# Tuning an antibody Fv against CutA

An aspartate in a loop just beyond a helix marks the site studied here on the divalent-cation tolerance protein CutA from Actinomycetes. The site also includes several other acidic residues and a patch of aromatic side chains.

Target sequence: MTAENVVVTTTTDSEDAARSLAAGAIEARLGACAQVLGPVTSVYRWEGAVQTEPEWRVEIKTTARRSEELTAHLLEHHTYDTPEVITTPITGGSPAYLSWLAEETR

Starting Fv: VH: EVQLQQSGAELVRPGALVKLSCKASGFPLAHYRLHWVKQRPEQGLEWIGWINAGYGLIIYDPRFRGKASITADTSSNTAYLQLSSLTSEDAAVYYCATIHNPPRRIRFYWGQGTTLTVSA VL: DIQMTQSPSSLFASLGGKVTITCKASQDVINILAWFQHKPGKGPRLLIHYADKLEPGIPSRFSGSGSGRDYSFSISNLEPEDIATYYCLQRYKGFTFGGGTKLEIK

Backbone model:
């Protein structure tokens, strides 16, 4: 198995909830670093109509090895019943940072 | 349209086991948390737990571990609450519920409730 | 576990009057707090979510306020159909209902 690095992304409708998800993931060593971004504008269809609402985005850097466990953690602690939780590959980066990322998510 | 249809009233003896059902329509149960809630007149509403069958996650309030077992059958779109070693304290109305919440929007859907009576 | 203390446990009020119900959380619930109306024979009805957001179709005489650990819910211009039991619910970490408030109208 080749160790790969990934970003796991989720969103929530509260900055404080986003900060809590970020902190929990790092405290559990399921991610090395998390960024809380927002507000972002979410555009989606709900009950037949297009909605525009603010959200806060959480981006968590981790290894592919931990990503399934991180996803389950986010699903368990999320305030949404059906949250966005998606994984995007990191195709490269500075060696020192990627080494630190792997060390923090052992 | 989202609906939750619960099984009918149950009259059971102490020490027995009962399994209550909640059939979902209008959405795939596998994609959402399905919650169970206990209601007694003097104790109000108590959250029991939820299941997300698609991800294999089941979460209980600590007060109901050992008492409650939550399962689901995604092929029949039905969730179940099993209660064991029944006592008079288990006599209650039990609700199932699901929550659909996009950003800044929320919709709670509740079943009609199932009355459980425990008679000596 | 987040505990919710709801007061009062029962209320008597006059038609056309105003009542206020409070919920206190054992820790910050960051406005992820809902208010429900419950009548016998039916599932609970959501009135307010996110502490102060009135649900579509709910009369404006219902209102909510608060932040942090302290939340309030009010009904003004009381009508006979308001006879019910009212509950708060926090959904920030786990799910905890308040003890309920039975409203009676004389």
């Amino acid at each position: 198995m080749t160790a790969e690095n990934v970003v796991v992304t989720t969103t929530t409708d509260s900055e404080d909830a986003a900060r809590s998800l970020a902190a929990g993931a790092i405290e559990a060593r399921l991610g090395a670093c998390a960024q809380v971004l927002g507000p972002v504008t979410s555009v989606y269809r709900w009950e037949g109509a297009v909605q525009t609402e603010p959200e806060w985005r959480v981006e968590i850097k981790t290894t592919a090895r931990r990503s399934e466990e991180l996803t389950a953690h986010l699903l368990e602690h999320h305030t949404y019943d059906t949250p966005e939780v998606i994984t995007t590959p990191i195709t490269g980066g500075s060696p020192a940072y990627l080494s630190w990322l792997a060390e923090e998510t052992r | 349209e989202v609906q939750l249809q619960q099984s009918g009233a149950e009259l059971v003896r102490p020490g027995a086991l009962v399994k209550l059902s909640c059939k979902a329509s209008g959405f795939p149960l596998a994609h959402y948390r399905l919650h169970w809630v206990k209601q007694r007149p003097e104790q109000g509403l108590e959250w029991i737990g939820w299941i997300n069958a698609g991800y294999g996650l089941i979460i209980y309030d600590p007060r109901f571990r050992g008492k409650a077992s939550i399962t689901a059958d995604t092929s029949s779109n039905t969730a179940y609450l099993q209660l064991s070693s029944l006592t008079s304290e288990d006599a209650a109305v039990y609700y199932c519920a699901t929550i659909h919440n996009p950003p800044r929007r929320i919709r709670f859907y509740w079943g009609q409730g199932t009355t459980l009576t425990v008679s000596a | 576990d987040i505990q919710m203390t709801q007061s009062p446990s029962s209320l008597f009020a006059s038609l056309g009057g105003k009542v206020t119900i409070t919920c206190k959380a054992s820790q910050d619930v960051i406005n992820i707090l809902a208010w429900f109306q419950h009548k016998p024979g039916k599932g609970p009805r959501l009135l307010i979510h996110y502490a102060d957001k009135l649900e579509p179709g709910i009369p404006s005489r219902f209102s909510g306020s608060g932040s942090g650990r302290d939340y309030s819910f009010s009904i003004s211009n009381l009508e006979p159909e308001d006879i019910a039991t009212y509950y708060c619910l926090q959904r920030y970490k786990g799910f905890t209902f308040g003890g309920g408030t039975k409203l009676e109208i004389k």

All structures and binding effects described here come from computation, not measurement. Residues are numbered sequentially along each chain, not by an antibody scheme. Each round alters the template, meaning the best design so far.

Round 1. Heavy-chain R33, in CDR-H1, forms a salt bridge with target D81 and hydrogen bonds to the target backbone at L75 and H78. What does R33->D do? Prediction: it is expected to reduce affinity greatly. No reliable binding pose emerges, plausibly because aspartate cannot donate those bonds and repels D81.

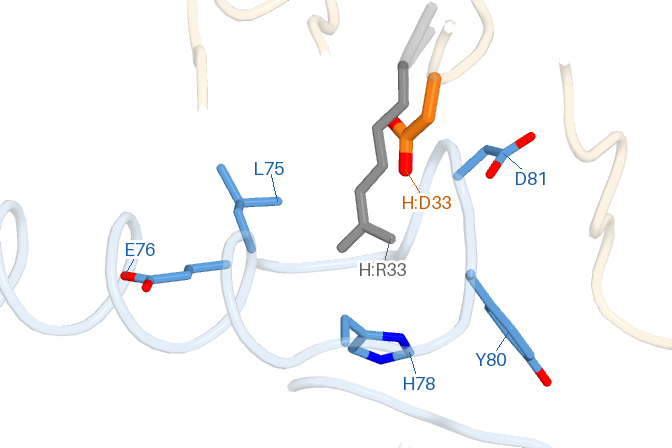
Heavy-chain R33->D, with the old side chain gray, the new one orange, and target residues including L75, H78 and D81 blue. Throughout, dashed lines are the polar contacts of just the one model drawn; a bond that most other predictions lack is treated as absent in the text.

Round 2. Can histidine, through heavy-chain R33->H, stand in for the same arginine? Prediction: binding is predicted to diminish sharply. Histidine still touches target D81 but loses the salt bridge and the bonds to L75 and H78, probably because it is shorter and mostly neutral.

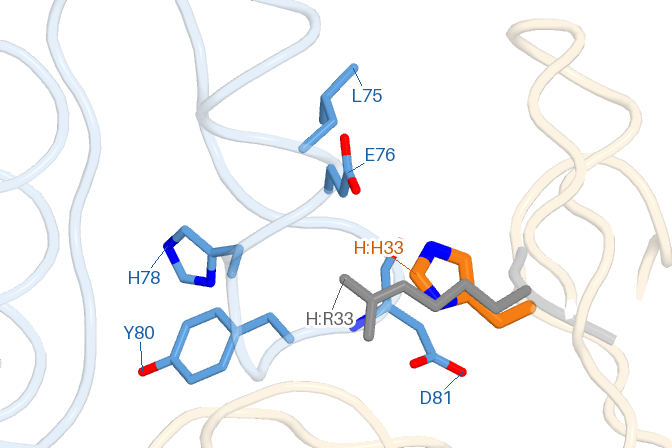
Heavy-chain R33->H beside target L75, H78 and D81.

Round 3. Heavy-chain H100, in CDR-H3, only grazes target W46. What follows from H100->F? Prediction: the substitution is expected to enhance affinity, and it enters the template. Phenylalanine merely brushes target W46 and T82, so the benefit may be indirect, through loop shape. Heavy-chain I99, N101 and P103 gain contacts with target D81, T82 and S42 respectively, though some hydrogen bonds disappear elsewhere.

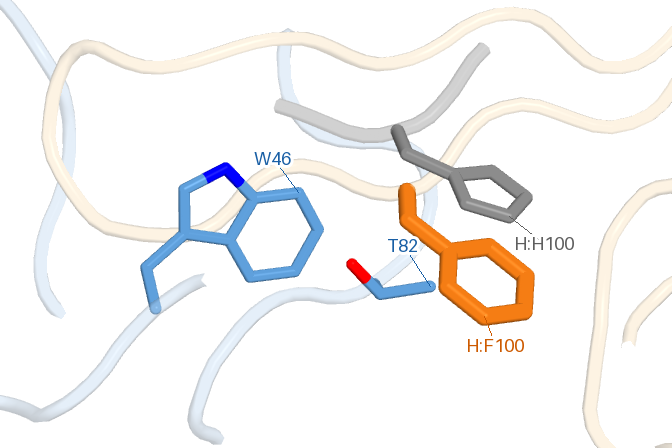
Heavy-chain H100->F with target W46 and T82.

Round 4. Heavy-chain H35, in CDR-H1, hydrogen bonds to target D81. How does H35->K fare? Prediction: it is predicted to diminish binding. Lysine does form a salt bridge with D81, but burying another positive charge near heavy-chain R33 may cost more than the pairing returns.

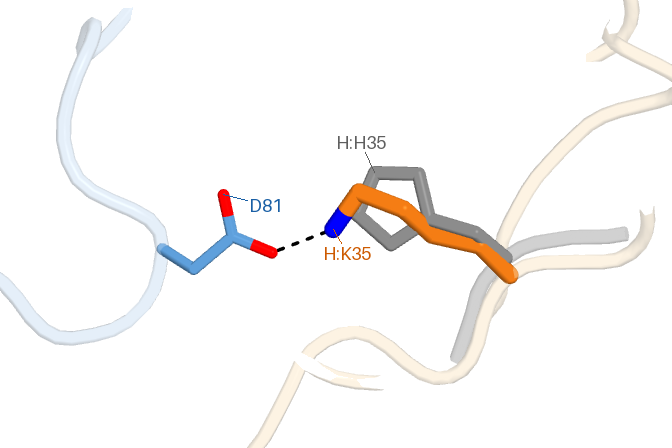
Heavy-chain H35->K with target D81.

Round 5. Heavy-chain N101, in CDR-H3, rests against target Y80 and hydrogen bonds with T82 and the backbone of D81. What happens with N101->I? Prediction: a large reduction in affinity is expected. Isoleucine keeps the Y80 contact, but the hydrogen bonds vanish and the Fv shifts. The asparagine's amide probably helps align the two loops.

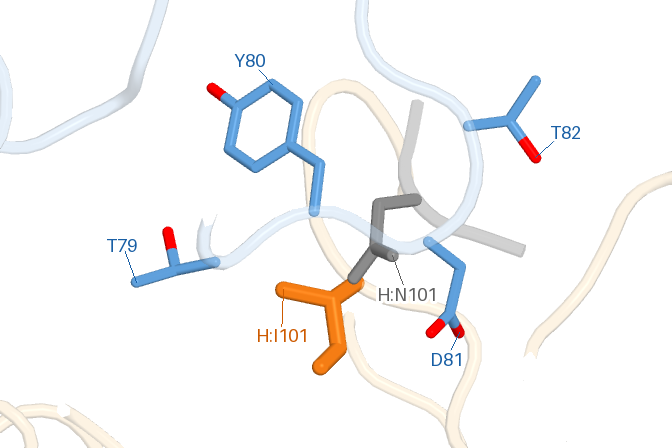
Heavy-chain N101->I alongside target T79, Y80, D81 and T82.

Round 6. Light-chain Y92, in CDR-L3, lies against target A17. What is the effect of Y92->H? Prediction: this is predicted to diminish binding greatly. Histidine only skims target S20, suggesting that a smaller, more polar ring covers this helix poorly.

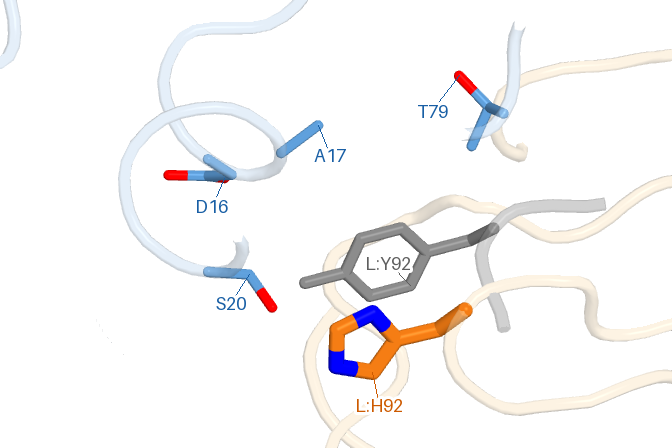
Light-chain Y92->H near target D16, A17 and S20.

Round 7. Light-chain I30, in CDR-L1, contacts target D16 and A17. Where does I30->S lead? Prediction: serine is predicted to boost binding and is carried forward. It hydrogen bonds to target S14, while heavy-chain N101 and R104 regain bonds to target T79 and D13. A small hydroxyl group may suit this polar edge better than a hydrocarbon does.

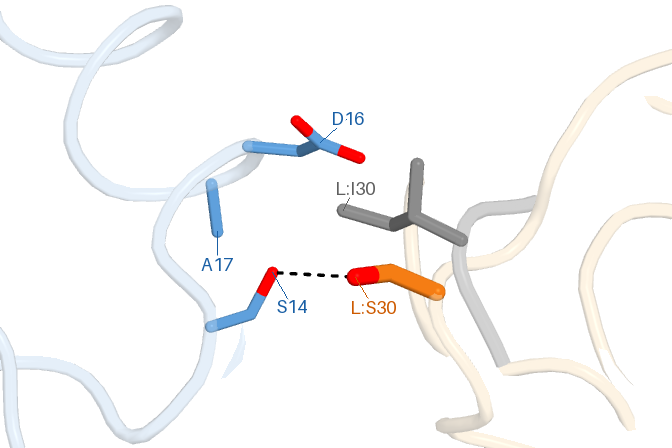
Light-chain I30->S with target S14, D16 and A17.

Round 8. Light-chain R91 hydrogen bonds to the backbone of target T79, and light-chain Y92 now covers target D16 and A17, bonding to the D16 backbone. What do R91->A and Y92->R do together? Prediction: the pair is expected to reduce affinity severely. Alanine makes no lasting contact, the new arginine bonds to target S20, and the Fv moves, losing the salt bridge between heavy-chain R33 and target D81. Either substitution, or both, could be responsible.

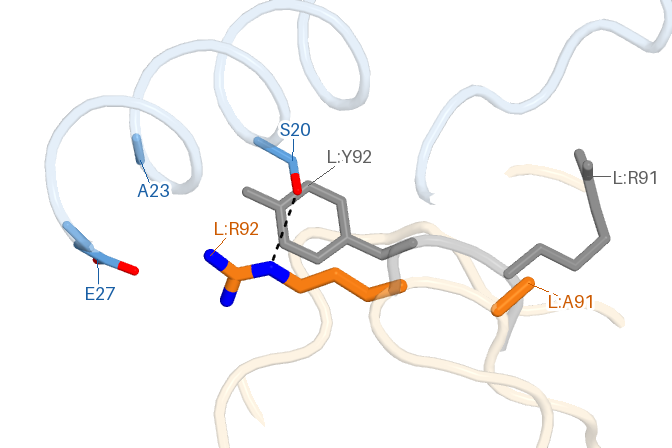
Light-chain R91->A and Y92->R with target S20, A23 and E27, the old binder overlaid on the new pose.

Round 9. Light-chain I32, in CDR-L1, leans on target T79. Does I32->V, which removes one carbon, matter? Prediction: affinity is expected to drop. Valine loses T79 and only grazes target D13, so isoleucine's extra reach seems useful.

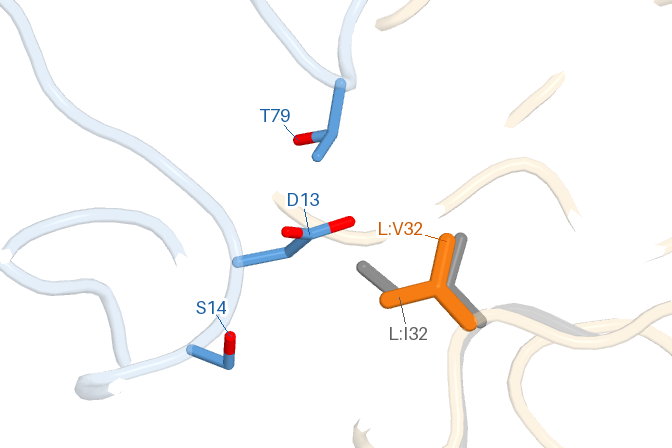
Light-chain I32->V near target D13, S14 and T79.

Round 10. Heavy-chain I106, in CDR-H3, makes glancing contact with target W46. What comes of I106->L? Prediction: binding is predicted to stay about the same, and the template keeps isoleucine. Leucine has no persistent target contact, consistent with a position that contributes little directly.

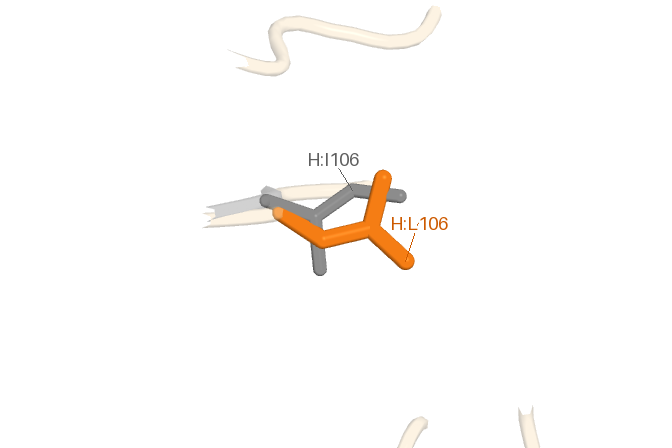
Heavy-chain I106->L, with no target residue near enough to draw.

Round 11. What if light-chain Y92->G removes the side chain covering target D16 and A17? Prediction: it is expected to reduce affinity greatly. Glycine has no stable hold on the target, and heavy-chain R33 loses its salt bridge to target D81. Lost packing and a more flexible loop may both contribute.

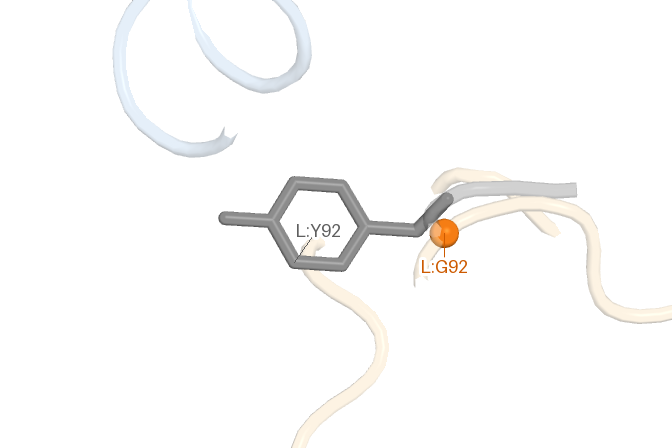
Light-chain Y92->G, the old binder overlaid on the new pose, with no target residue near enough to draw.

Round 12. How does light-chain Y92->W compare on that same surface? Prediction: expected affinity is essentially unchanged, so tyrosine stays. Tryptophan covers target D16 and A17 without the hydrogen bond to the D16 backbone, which suggests that a broad aromatic face matters more than that bond.

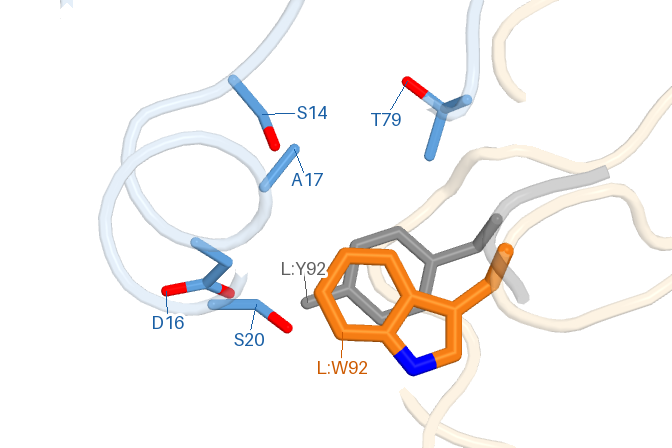
Light-chain Y92->W beside target D16, A17 and S20.

Round 13. Heavy-chain R33 pairs with target D81 and now bonds to the backbone of L75, E76 and H78, while heavy-chain Y55, in CDR-H2, rests on target T71 and L75. What results from R33->Q with Y55->L? Prediction: together they are predicted to diminish binding sharply. No dependable pose is found. Losing arginine is a likely cause given the earlier rounds, but the two effects cannot be separated.

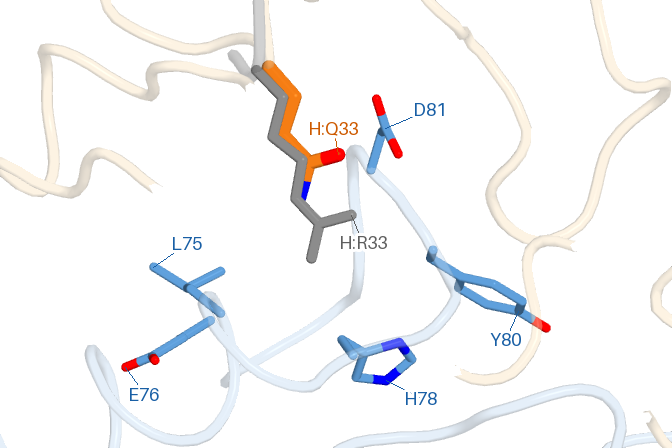
Heavy-chain R33->Q with target L75, E76, H78 and D81, the variant overlaid on the earlier pose.

Round 14. Can light-chain Y92->L replace the ring over target D16 and A17 with an aliphatic side chain? Prediction: much lower affinity is expected. Leucine keeps only the A17 contact. Hydrophobicity alone appears insufficient, since only tryptophan has matched tyrosine here.

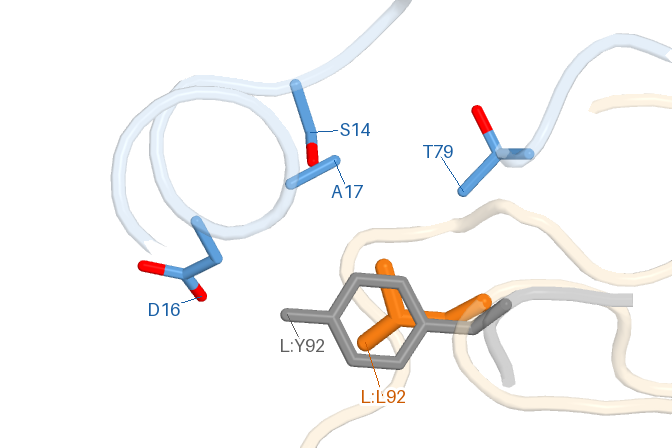
Light-chain Y92->L near target S14, D16 and A17.

Round 15. Heavy-chain N52, in CDR-H2, has no lasting target contact. Heavy-chain R105, in CDR-H3, lies against target W46, hydrogen bonds to Q51 and forms a salt bridge with E53. What do N52->L and R105->N yield? Prediction: the pair is expected to enhance affinity, and both join the template. Leucine settles against target L75, and asparagine hydrogen bonds to target Y44. These gains may outweigh the lost salt bridge, though neither substitution can be credited alone.

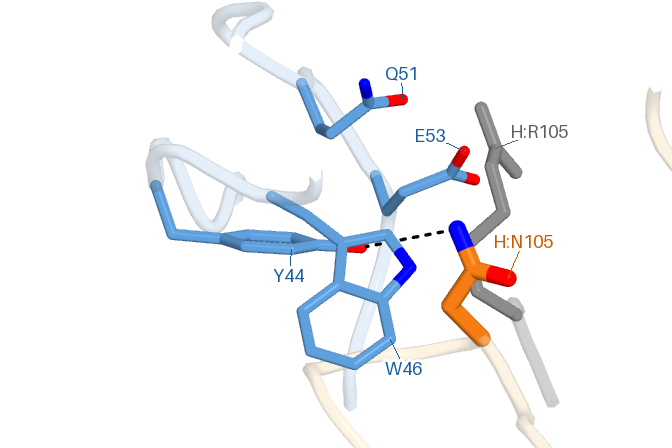
Heavy-chain R105->N among target Y44, W46, Q51 and E53.

Round 16. Heavy-chain R33 still holds target D81 and the backbone of L75, E76 and H78. How does R33->H behave in the updated template? Prediction: it is predicted to diminish binding, though less steeply than in round 2. Histidine bonds to the backbone of L75 and D81 but makes no salt bridge, again pointing to arginine's charge and reach.

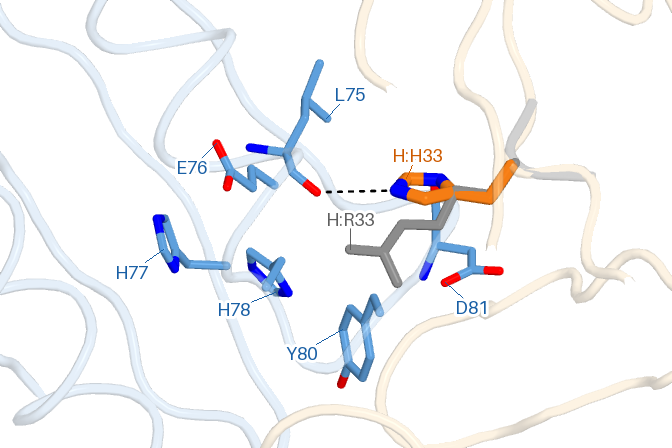
Heavy-chain R33->H with target L75, E76, H78 and D81.

Round 17. Heavy-chain Y55 spans target T71, A72 and L75, and light-chain K53, in CDR-L2, forms a salt bridge with target E53. What happens when Y55->D accompanies K53->V? Prediction: the combination is expected to reduce affinity greatly. Aspartate retains only L75, and valine makes no steady contact. Reduced packing, the missing salt bridge and a more negative Fv facing an acidic site could all play a part.

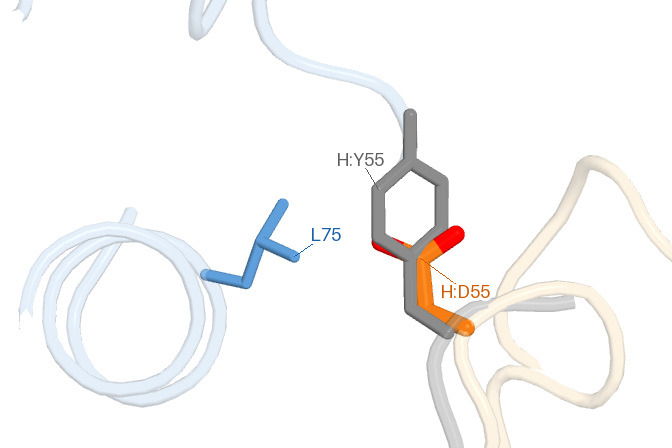
Heavy-chain Y55->D with target L75, the old binder overlaid on the new pose.

The best design is the template from round 15, carrying heavy-chain N52->L, H100->F and R105->N with light-chain I30->S. Together these are predicted to boost binding greatly over the starting Fv, and the interface is modelled with confidence.

Final Fv: VH: EVQLQQSGAELVRPGALVKLSCKASGFPLAHYRLHWVKQRPEQGLEWIGWILAGYGLIIYDPRFRGKASITADTSSNTAYLQLSSLTSEDAAVYYCATIFNPPRNIRFYWGQGTTLTVSA VL: DIQMTQSPSSLFASLGGKVTITCKASQDVSNILAWFQHKPGKGPRLLIHYADKLEPGIPSRFSGSGSGRDYSFSISNLEPEDIATYYCLQRYKGFTFGGGTKLEIK

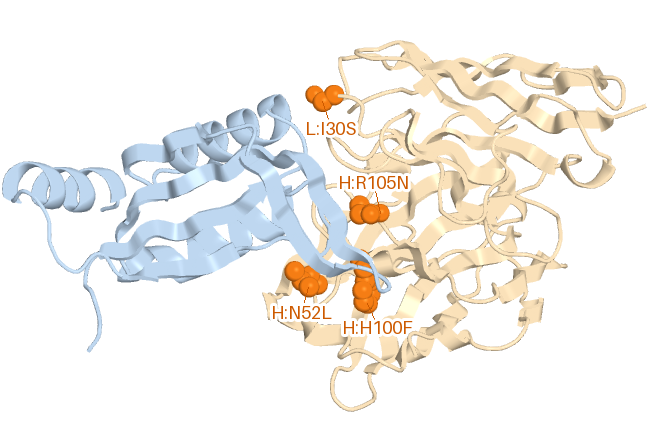
The final complex, with the target pale blue, the binder pale orange, and side chains that differ from the start as orange spheres.

What does CutA want from a binder? The predictions favor precise polar contacts around target D81. Arginine at heavy-chain 33 supplies both charge and bonds to the target backbone, supported by histidine at heavy-chain 35 and asparagine at heavy-chain 101. In the light chain they favor a large aromatic at 92 over target D16 and A17, a small polar serine at 30, and isoleucine at 32 to reach target T79.

They also favor phenylalanine at heavy-chain 100 and, as a pair, leucine at heavy-chain 52 against target L75 with asparagine at heavy-chain 105 beside target Y44. Heavy-chain Y55 and light-chain K53 and R91 seem worth keeping, although each is changed only alongside another residue.

The predictions argue against replacing heavy-chain R33, putting a hydrophobic side chain at heavy-chain 101, or shrinking light-chain Y92 or I32. Nor do they reward every positive charge at this acidic site: lysine at heavy-chain 35 gains a salt bridge and is still expected to reduce affinity.